The target is an RNA polymerase sigma factor from Bacillales, or possibly one domain of it.

Target sequence: MKNYFQELYEQHHAPIYRYIFYLLQHQMIAEDLTQETFTKCYEKNMHFINHTEALYWLRKVARNLAYDYYRRQRLIHWLPLVQEVTDGTDTLTYLEQQEEVKMLYQTLTQLKISYREVIILRKIENLSIKETASLLQWSESKVKNTLSRALHMLALKMEGLNHE

Starting binder sequence: MKSREELRELMNEPAVRQYTERNGGIEPLSAGEAQFSFAPISRKTAKRILSVAERVSAAIENGGDVDAVLEADDAEAAQ

Folding the sequences together gives this model.
Amino acid sequence: MKNYFQELYEQHHAPIYRYIFYLLQHQMIAEDLTQETFTKCYEKNMHFINHTEALYWLRKVARNLAYDYYRRQRLIHWLPLVQEVTDGTDTLTYLEQQEEVKMLYQTLTQLKISYREVIILRKIENLSIKETASLLQWSESKVKNTLSRALHMLALKMEGLNHE
Amino acid sequence: MKSREELRELMNEPAVRQYTERNGGIEPLSAGEAQFSFAPISRKTAKRILSVAERVSAAIENGGDVDAVLEADDAEAAQ
Repeated sequence: MKNYFQELYEQHHAPIYRYIFYLLQHQMIAEDLTQETFTKCYEKNMHFINHTEALYWLRKVARNLAYDYYRRQRLIHWLPLVQEVTDGTDTLTYLEQQEEVKMLYQTLTQLKISYREVIILRKIENLSIKETASLLQWSESKVKNTLSRALHMLALKMEGLNHE
Repeated sequence: MKSREELRELMNEPAVRQYTERNGGIEPLSAGEAQFSFAPISRKTAKRILSVAERVSAAIENGGDVDAVLEADDAEAAQ
């Protein structure tokens, strides 16, 4: 027989891990902070009306933990984007897939964390402008403007990598 | 780190461990087994993001309509 918090963990740990991993690009830290996110949920005895409310709350906690970690470390270490253990594709196709994904991750690492986060939420996690604004505690205008600047900087960093 | 330790103890109980293992929950990865199975960005998604970045950058530099570029990309992503 499973309790409520065990079910909550089962349902939501993967998207929480994904969010932290994209933000910090550090596998073991993302695992640790995912576990801590659910520990806080358990300690507060949180109960949610639906999955959307649960995921929103969990993302807010995960974000706070990720930023606490980021500020303490002052640096976010680069992680390999390529999966050496990935199987089942021919080498040329795999390398092409890895190149675009690798380029994106590598360039995201060069952005300040607020730019990285708004790209992740808006373009990877596909949160709406309103959902993103609520999560970040920003105005919708700030989300739009910051996303534009973040994408502009992403393009400039990509151009630098291709020429150098 | 009492709360982290308490959650680890809960997650290590036999019944919880059996459930997590059977249902493909988070399994701690051993060192050197970096996996992106929970966090993949498809090549298609990566290409789309890189493309919209270039189009936004061009609009900013040329006085184009950045909002229109972003709205078009949102519509494309919803397909």

All structures here were predicted, and every statement about binding was computed from their interfaces rather than measured.

The first variant changed the binder's loop residue Ile26 to Leu and, in helix 3, Val56 to Asn. Predicted binding was essentially unchanged. The binder shifted, and residue 26 moved from the target's Tyr9 and His13 to its Gln35. Asn56 still lay against target Ser148 and Leu151 and added hydrogen bonding to Ser148, which may only have repaid the cost of shedding water from its amide.

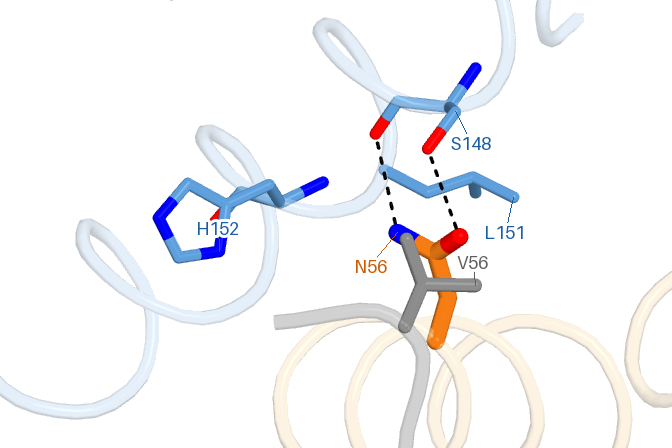
Val56 to Asn beside target Ser148, Leu151 and His152, with the old side chain gray, the new one orange and target residues blue. Throughout, dashed lines are the polar contacts of just the one model drawn; the description keeps to bonds found in a majority of the models.

Again from the starting design, Arg4 to Phe in helix 1 and Glu54 to Lys in helix 3 left predicted binding about level. In a shifted pose, residue 4 traded a salt bridge with target Glu36 for packing against target Thr39. Residue 54 touched target Met158 with either charge, presumably through its hydrocarbon stem.

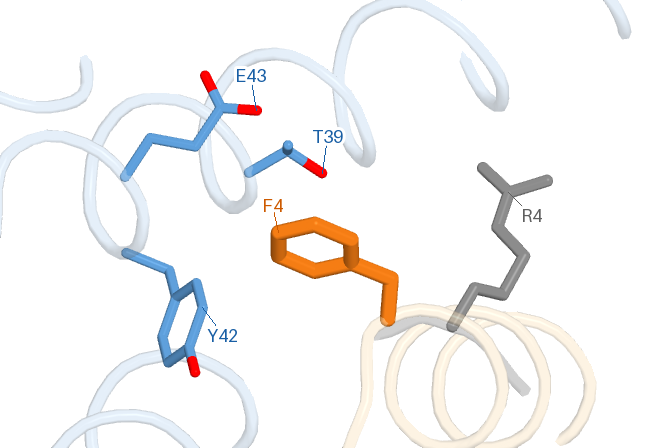
Arg4 to Phe near target Thr39, Tyr42 and Glu43, with the old binder laid onto the new pose.

Pro14 to Leu and Ala15 to Ser, both in helix 1, were predicted to boost binding, and this variant became the running best. Neither original residue had a steady contact. Leu14 now rested against the target's Gln6, Tyr9 and Glu10, while Ser15 hydrogen-bonded to that same tyrosine. The binder also repositioned, bringing its first residues onto target Tyr42. Removing proline may have regularized the helix, though the replacements were not tested separately.

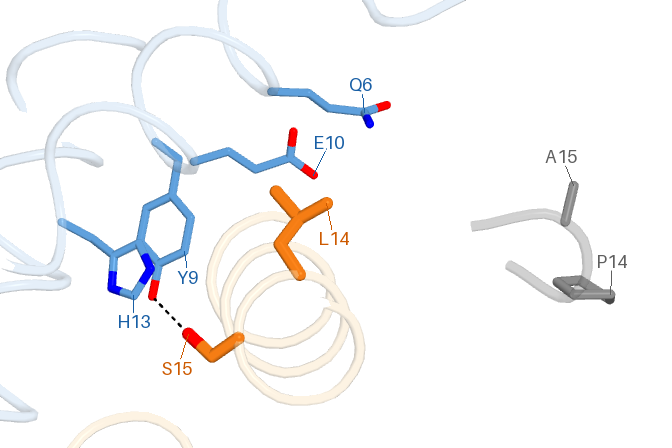
Pro14 to Leu and Ala15 to Ser near target Gln6, Tyr9, Glu10 and His13, with the old binder laid onto the new pose.

Adding Gln35 to Ala in helix 2 and Pro40 to Gln in the following loop boosted predicted binding, and both were carried into the new running best. Ala35 gave up a hydrogen bond to target Tyr9 but stayed against target Tyr17, and residue 40 remained on target Tyr94. Nearby, binder Ala39 and Ile41 gained contact with target Arg18. A smaller side chain or a more flexible loop may have let this segment settle differently.

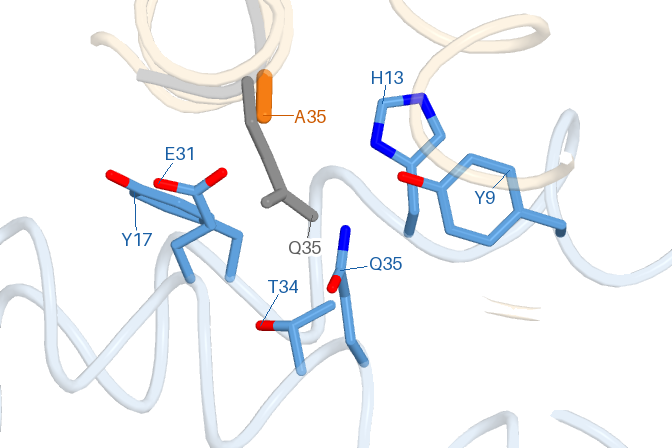
Gln35 to Ala among target Tyr9, His13, Tyr17 and Glu31.

Lys2 to Ser at the binder's N-terminus, with Phe38 to Ile in helix 2, made little difference to predicted binding. Residue 2 lost its packing and backbone hydrogen bond with target Tyr42, while binder Arg17 gained a salt bridge to target Glu10, perhaps in compensation. Ile38 lay against target His13 as phenylalanine had, suggesting that a ring was unnecessary.

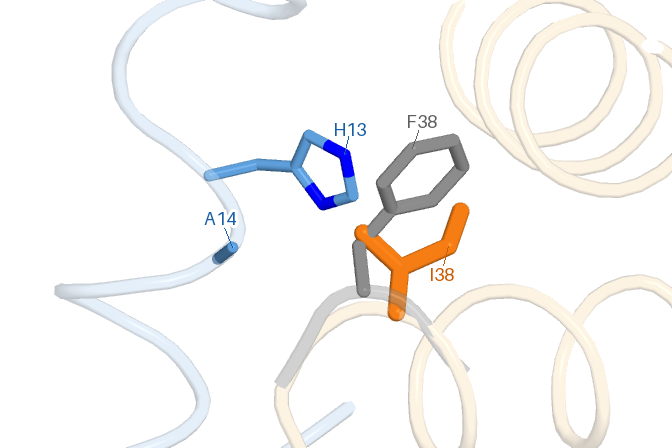
Phe38 to Ile beside target His13 and Ala14.

With Glu61 to Arg in helix 3 and Val66 to Leu in helix 4, predicted binding held steady. Glu61 had leaned on target His152, which arginine only grazed, and residue 66 merely brushed target Ser148 in either form. Both positions appeared peripheral.

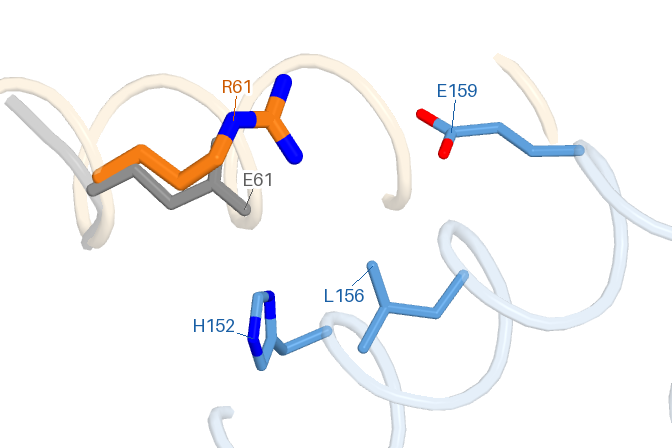
Glu61 to Arg near target His152, Leu156 and Glu159.

The next variant combined Lys2 to Ala with Leu14 to Tyr and was predicted to bind much as the running best did. Ala2 kept the hydrogen bond to target Tyr42, since it came from the backbone. Tyr14 reached target Phe5 in addition to Gln6 and Tyr9, but binder Leu10 lost Phe5, so one contact seemingly substituted for another.

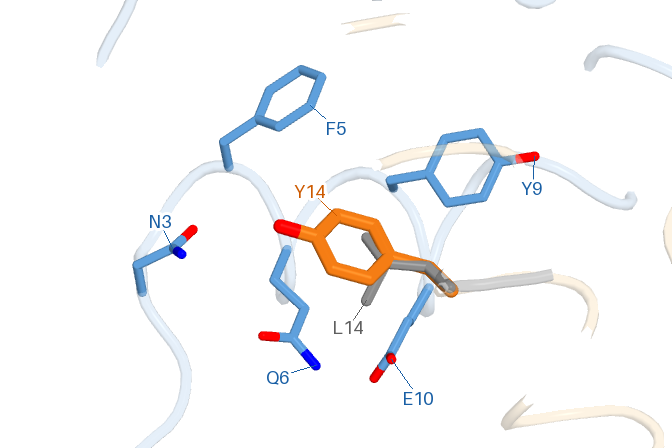
Leu14 to Tyr beside target Phe5, Gln6, Tyr9 and Glu10.

Leu14 to Phe, paired with Arg43 to Lys in helix 3, had no clear effect on predicted binding. The new ring again took over target Phe5 from binder Leu10. Lys43 preserved both the positive charge and the packing against target Glu100.

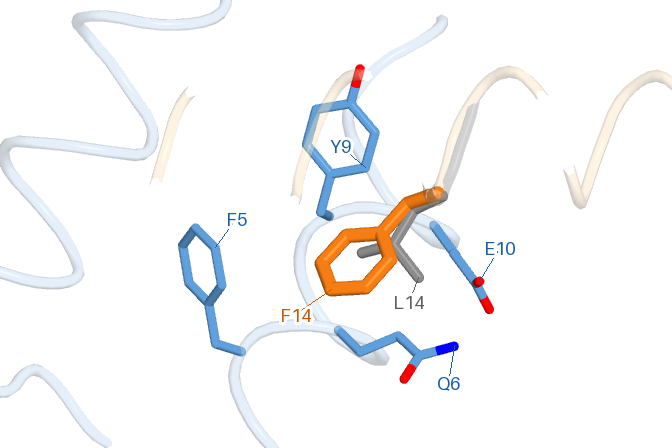
Leu14 to Phe beside target Phe5, Gln6, Tyr9 and Glu10.

Leu10 to Ala in helix 1 and Lys47 to Ala in helix 3 neither boosted nor diminished predicted binding appreciably. Residue 10 let go of target Phe5, and residue 47 still touched target Glu100 but lost its salt bridge. Both interactions seemed dispensable, as exposed ion pairs often are when water competes for the charges.

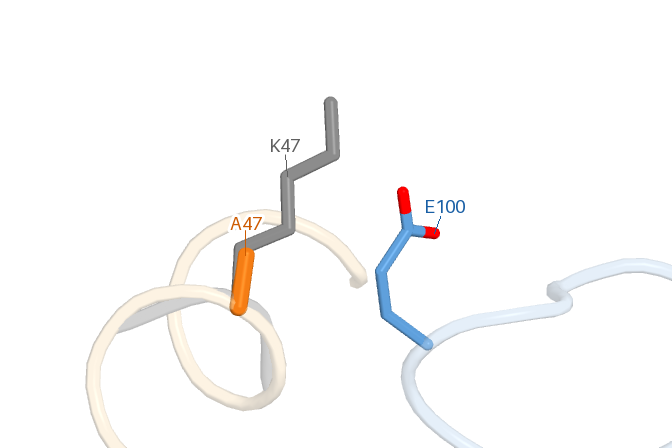
Lys47 to Ala beside target Glu100.

Ala35 to Gly, together with Leu70 to Gly in helix 4, was predicted to diminish binding. Gly35 scarcely reached target Tyr17, Gly70 no longer met target Leu147, and binder Phe36 lost target Tyr17 and Asp90. The Leu147 contact had also vanished in earlier variants without a penalty, so the likelier causes were looser packing around helix 2 or glycine's tendency to destabilize helices.

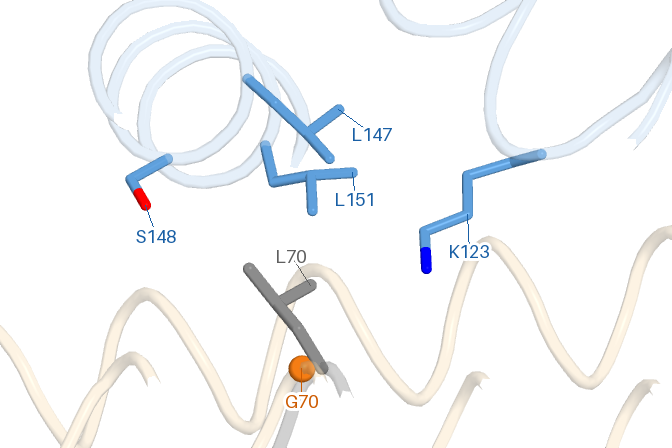
Leu70 to Gly near target Lys123, Leu147, Ser148 and Leu151.

After Lys2 to Leu and Leu14 to Ala, predicted binding stayed about the same. Leu2 retained the contacts with target Tyr42, and Ala14 touched target Tyr9 and Glu10 while losing Gln6. Since alanine, leucine and aromatic residues all served at position 14, bulk there probably did not explain the earlier gain.

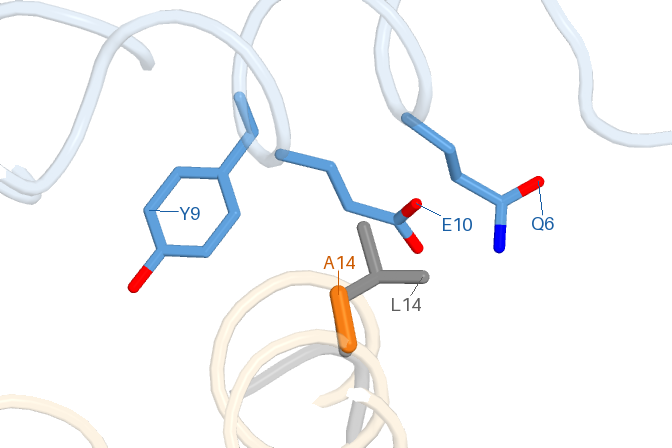
Leu14 to Ala beside target Gln6, Tyr9 and Glu10.

Met11 to Val in helix 1 and Asp73 to Tyr in helix 4 diminished predicted binding. Methionine had reached among the target's Phe5, Tyr9, Gln35 and Phe38, and the shorter, branched valine missed Phe38. Neutral Tyr73 could not maintain the salt bridge to target Lys123. Either could have been responsible, although the previous variant had tolerated losing the Phe38 contact.

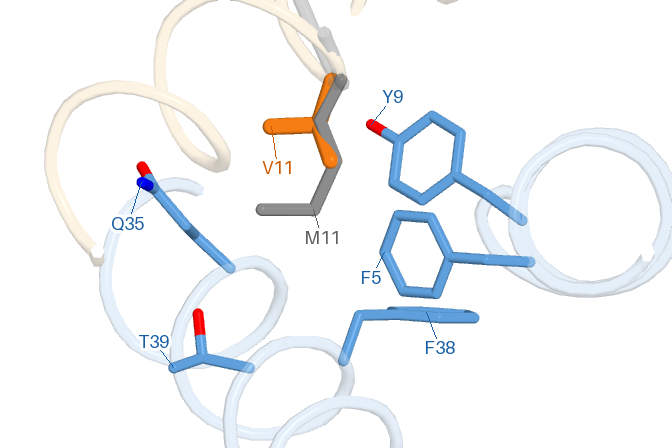
Met11 to Val among target Phe5, Tyr9, Gln35, Phe38 and Thr39.

For Phe36 to Ala in helix 2 and Gln40 to Pro, which restored the starting residue, the prediction was diminished binding. Phe36 had spanned the target's Tyr17, Phe21, Gln27, Asp90, Thr91 and Tyr94, whereas alanine reached only Gln27 and Tyr94. Pro40 barely met target Tyr94, and binder Ala39 and Ile41 lost target Arg18. Emptying an aromatic pocket was a plausible cause, but the proline may have contributed.

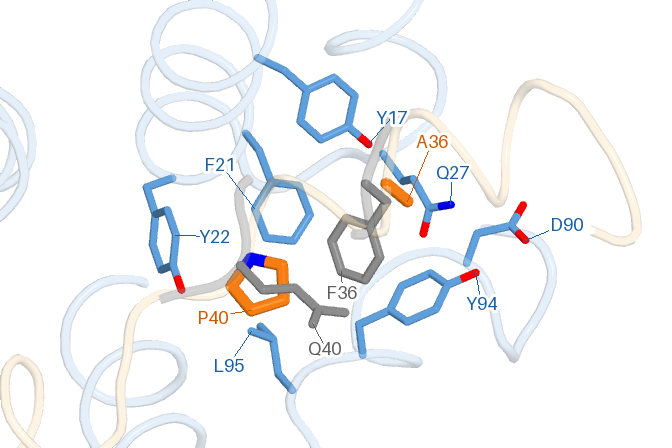
Phe36 to Ala and Gln40 to Pro near target Tyr17, Phe21, Gln27, Asp90 and Tyr94.

Ala46 to His and Ile49 to Leu, both in helix 3, were predicted to diminish binding. His46 added a hydrogen bond to the backbone of target Glu100 and contact with target Leu104. Leu49 extended beyond the target's Leu104 and Lys123 to Ile119, Ile124 and Leu154. These added contacts did not explain the decline, though crowding might have, as binder Phe36 and Ala39 lost contacts farther away.

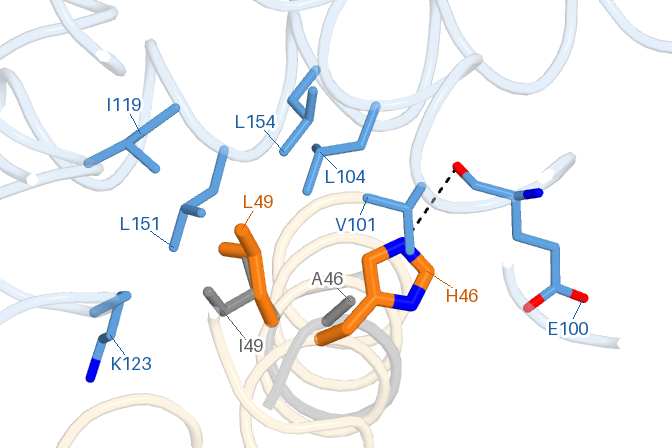
Ala46 to His and Ile49 to Leu near target Glu100, Val101, Leu104, Ile119 and Lys123.

Ile49 to Leu was also combined with Ala31 to Leu in helix 2, and predicted binding was again diminished. Residue 31 only skimmed target Glu31 in either form. Leu49 once more reached target Ile119 and Ile124, while binder Phe36 lost target Tyr17. The recurring decline suggested that isoleucine's shape fitted better, although Leu49 was never tested alone.

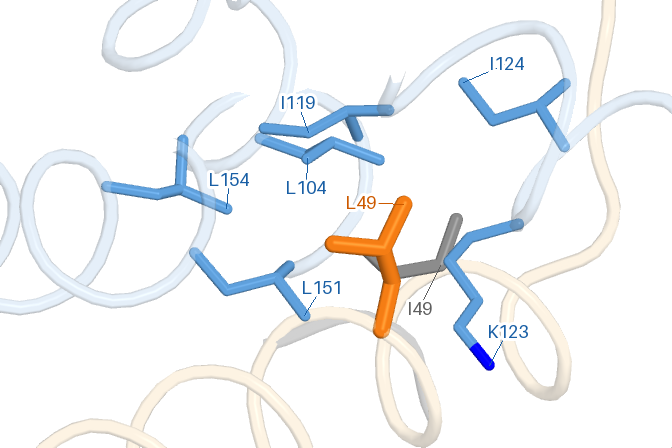
Ile49 to Leu among target Leu104, Ile119, Lys123 and Ile124.

The best design overall carried Pro14 to Leu, Ala15 to Ser, Gln35 to Ala and Pro40 to Gln. Its modelled interface was confident, and it was predicted to bind far better than the starting design.

Final binder sequence: MKSREELRELMNELSVRQYTERNGGIEPLSAGEAAFSFAQISRKTAKRILSVAERVSAAIENGGDVDAVLEADDAEAAQ

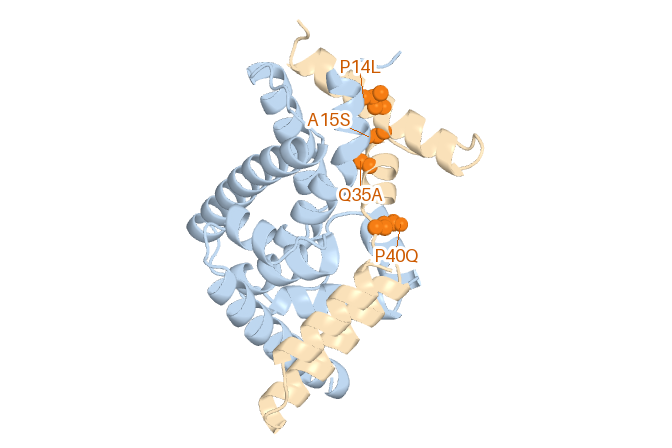
The final complex, with the target pale blue, the binder pale orange and side chains that differ from the start as orange spheres.

The predictions favored a binder that covered several patches of this target. In helix 1, they favored the long, flexible Met11 among the target's aromatic residues and a hydrogen-bonding Ser15 at target Tyr9, with a residue other than proline at 14. In helix 2, they favored small Ala35 against target Tyr17 and a large aromatic at 36 among target Tyr17, Phe21 and Tyr94, with Gln40 in the next loop. Helix 3 laid Ala46, Ile49, and the untested Leu50 and Ala53, along a largely hydrophobic surface including target Val101, Leu104 and Leu151. In helix 4, acidic Asp73 and the untested Asp74 met the target's basic Arg122 and Lys123.

Binder positions 2, 10, 14, 38, 43, 47 and 61 tolerated the replacements tried. Because replacements came in pairs, individual preferences remained inferences, but the predictions argued against glycine in helices, shortening Met11 or Phe36, removing the charge at 73, restoring Pro40, and enlarging Ala46 or reshaping Ile49 merely to add contacts.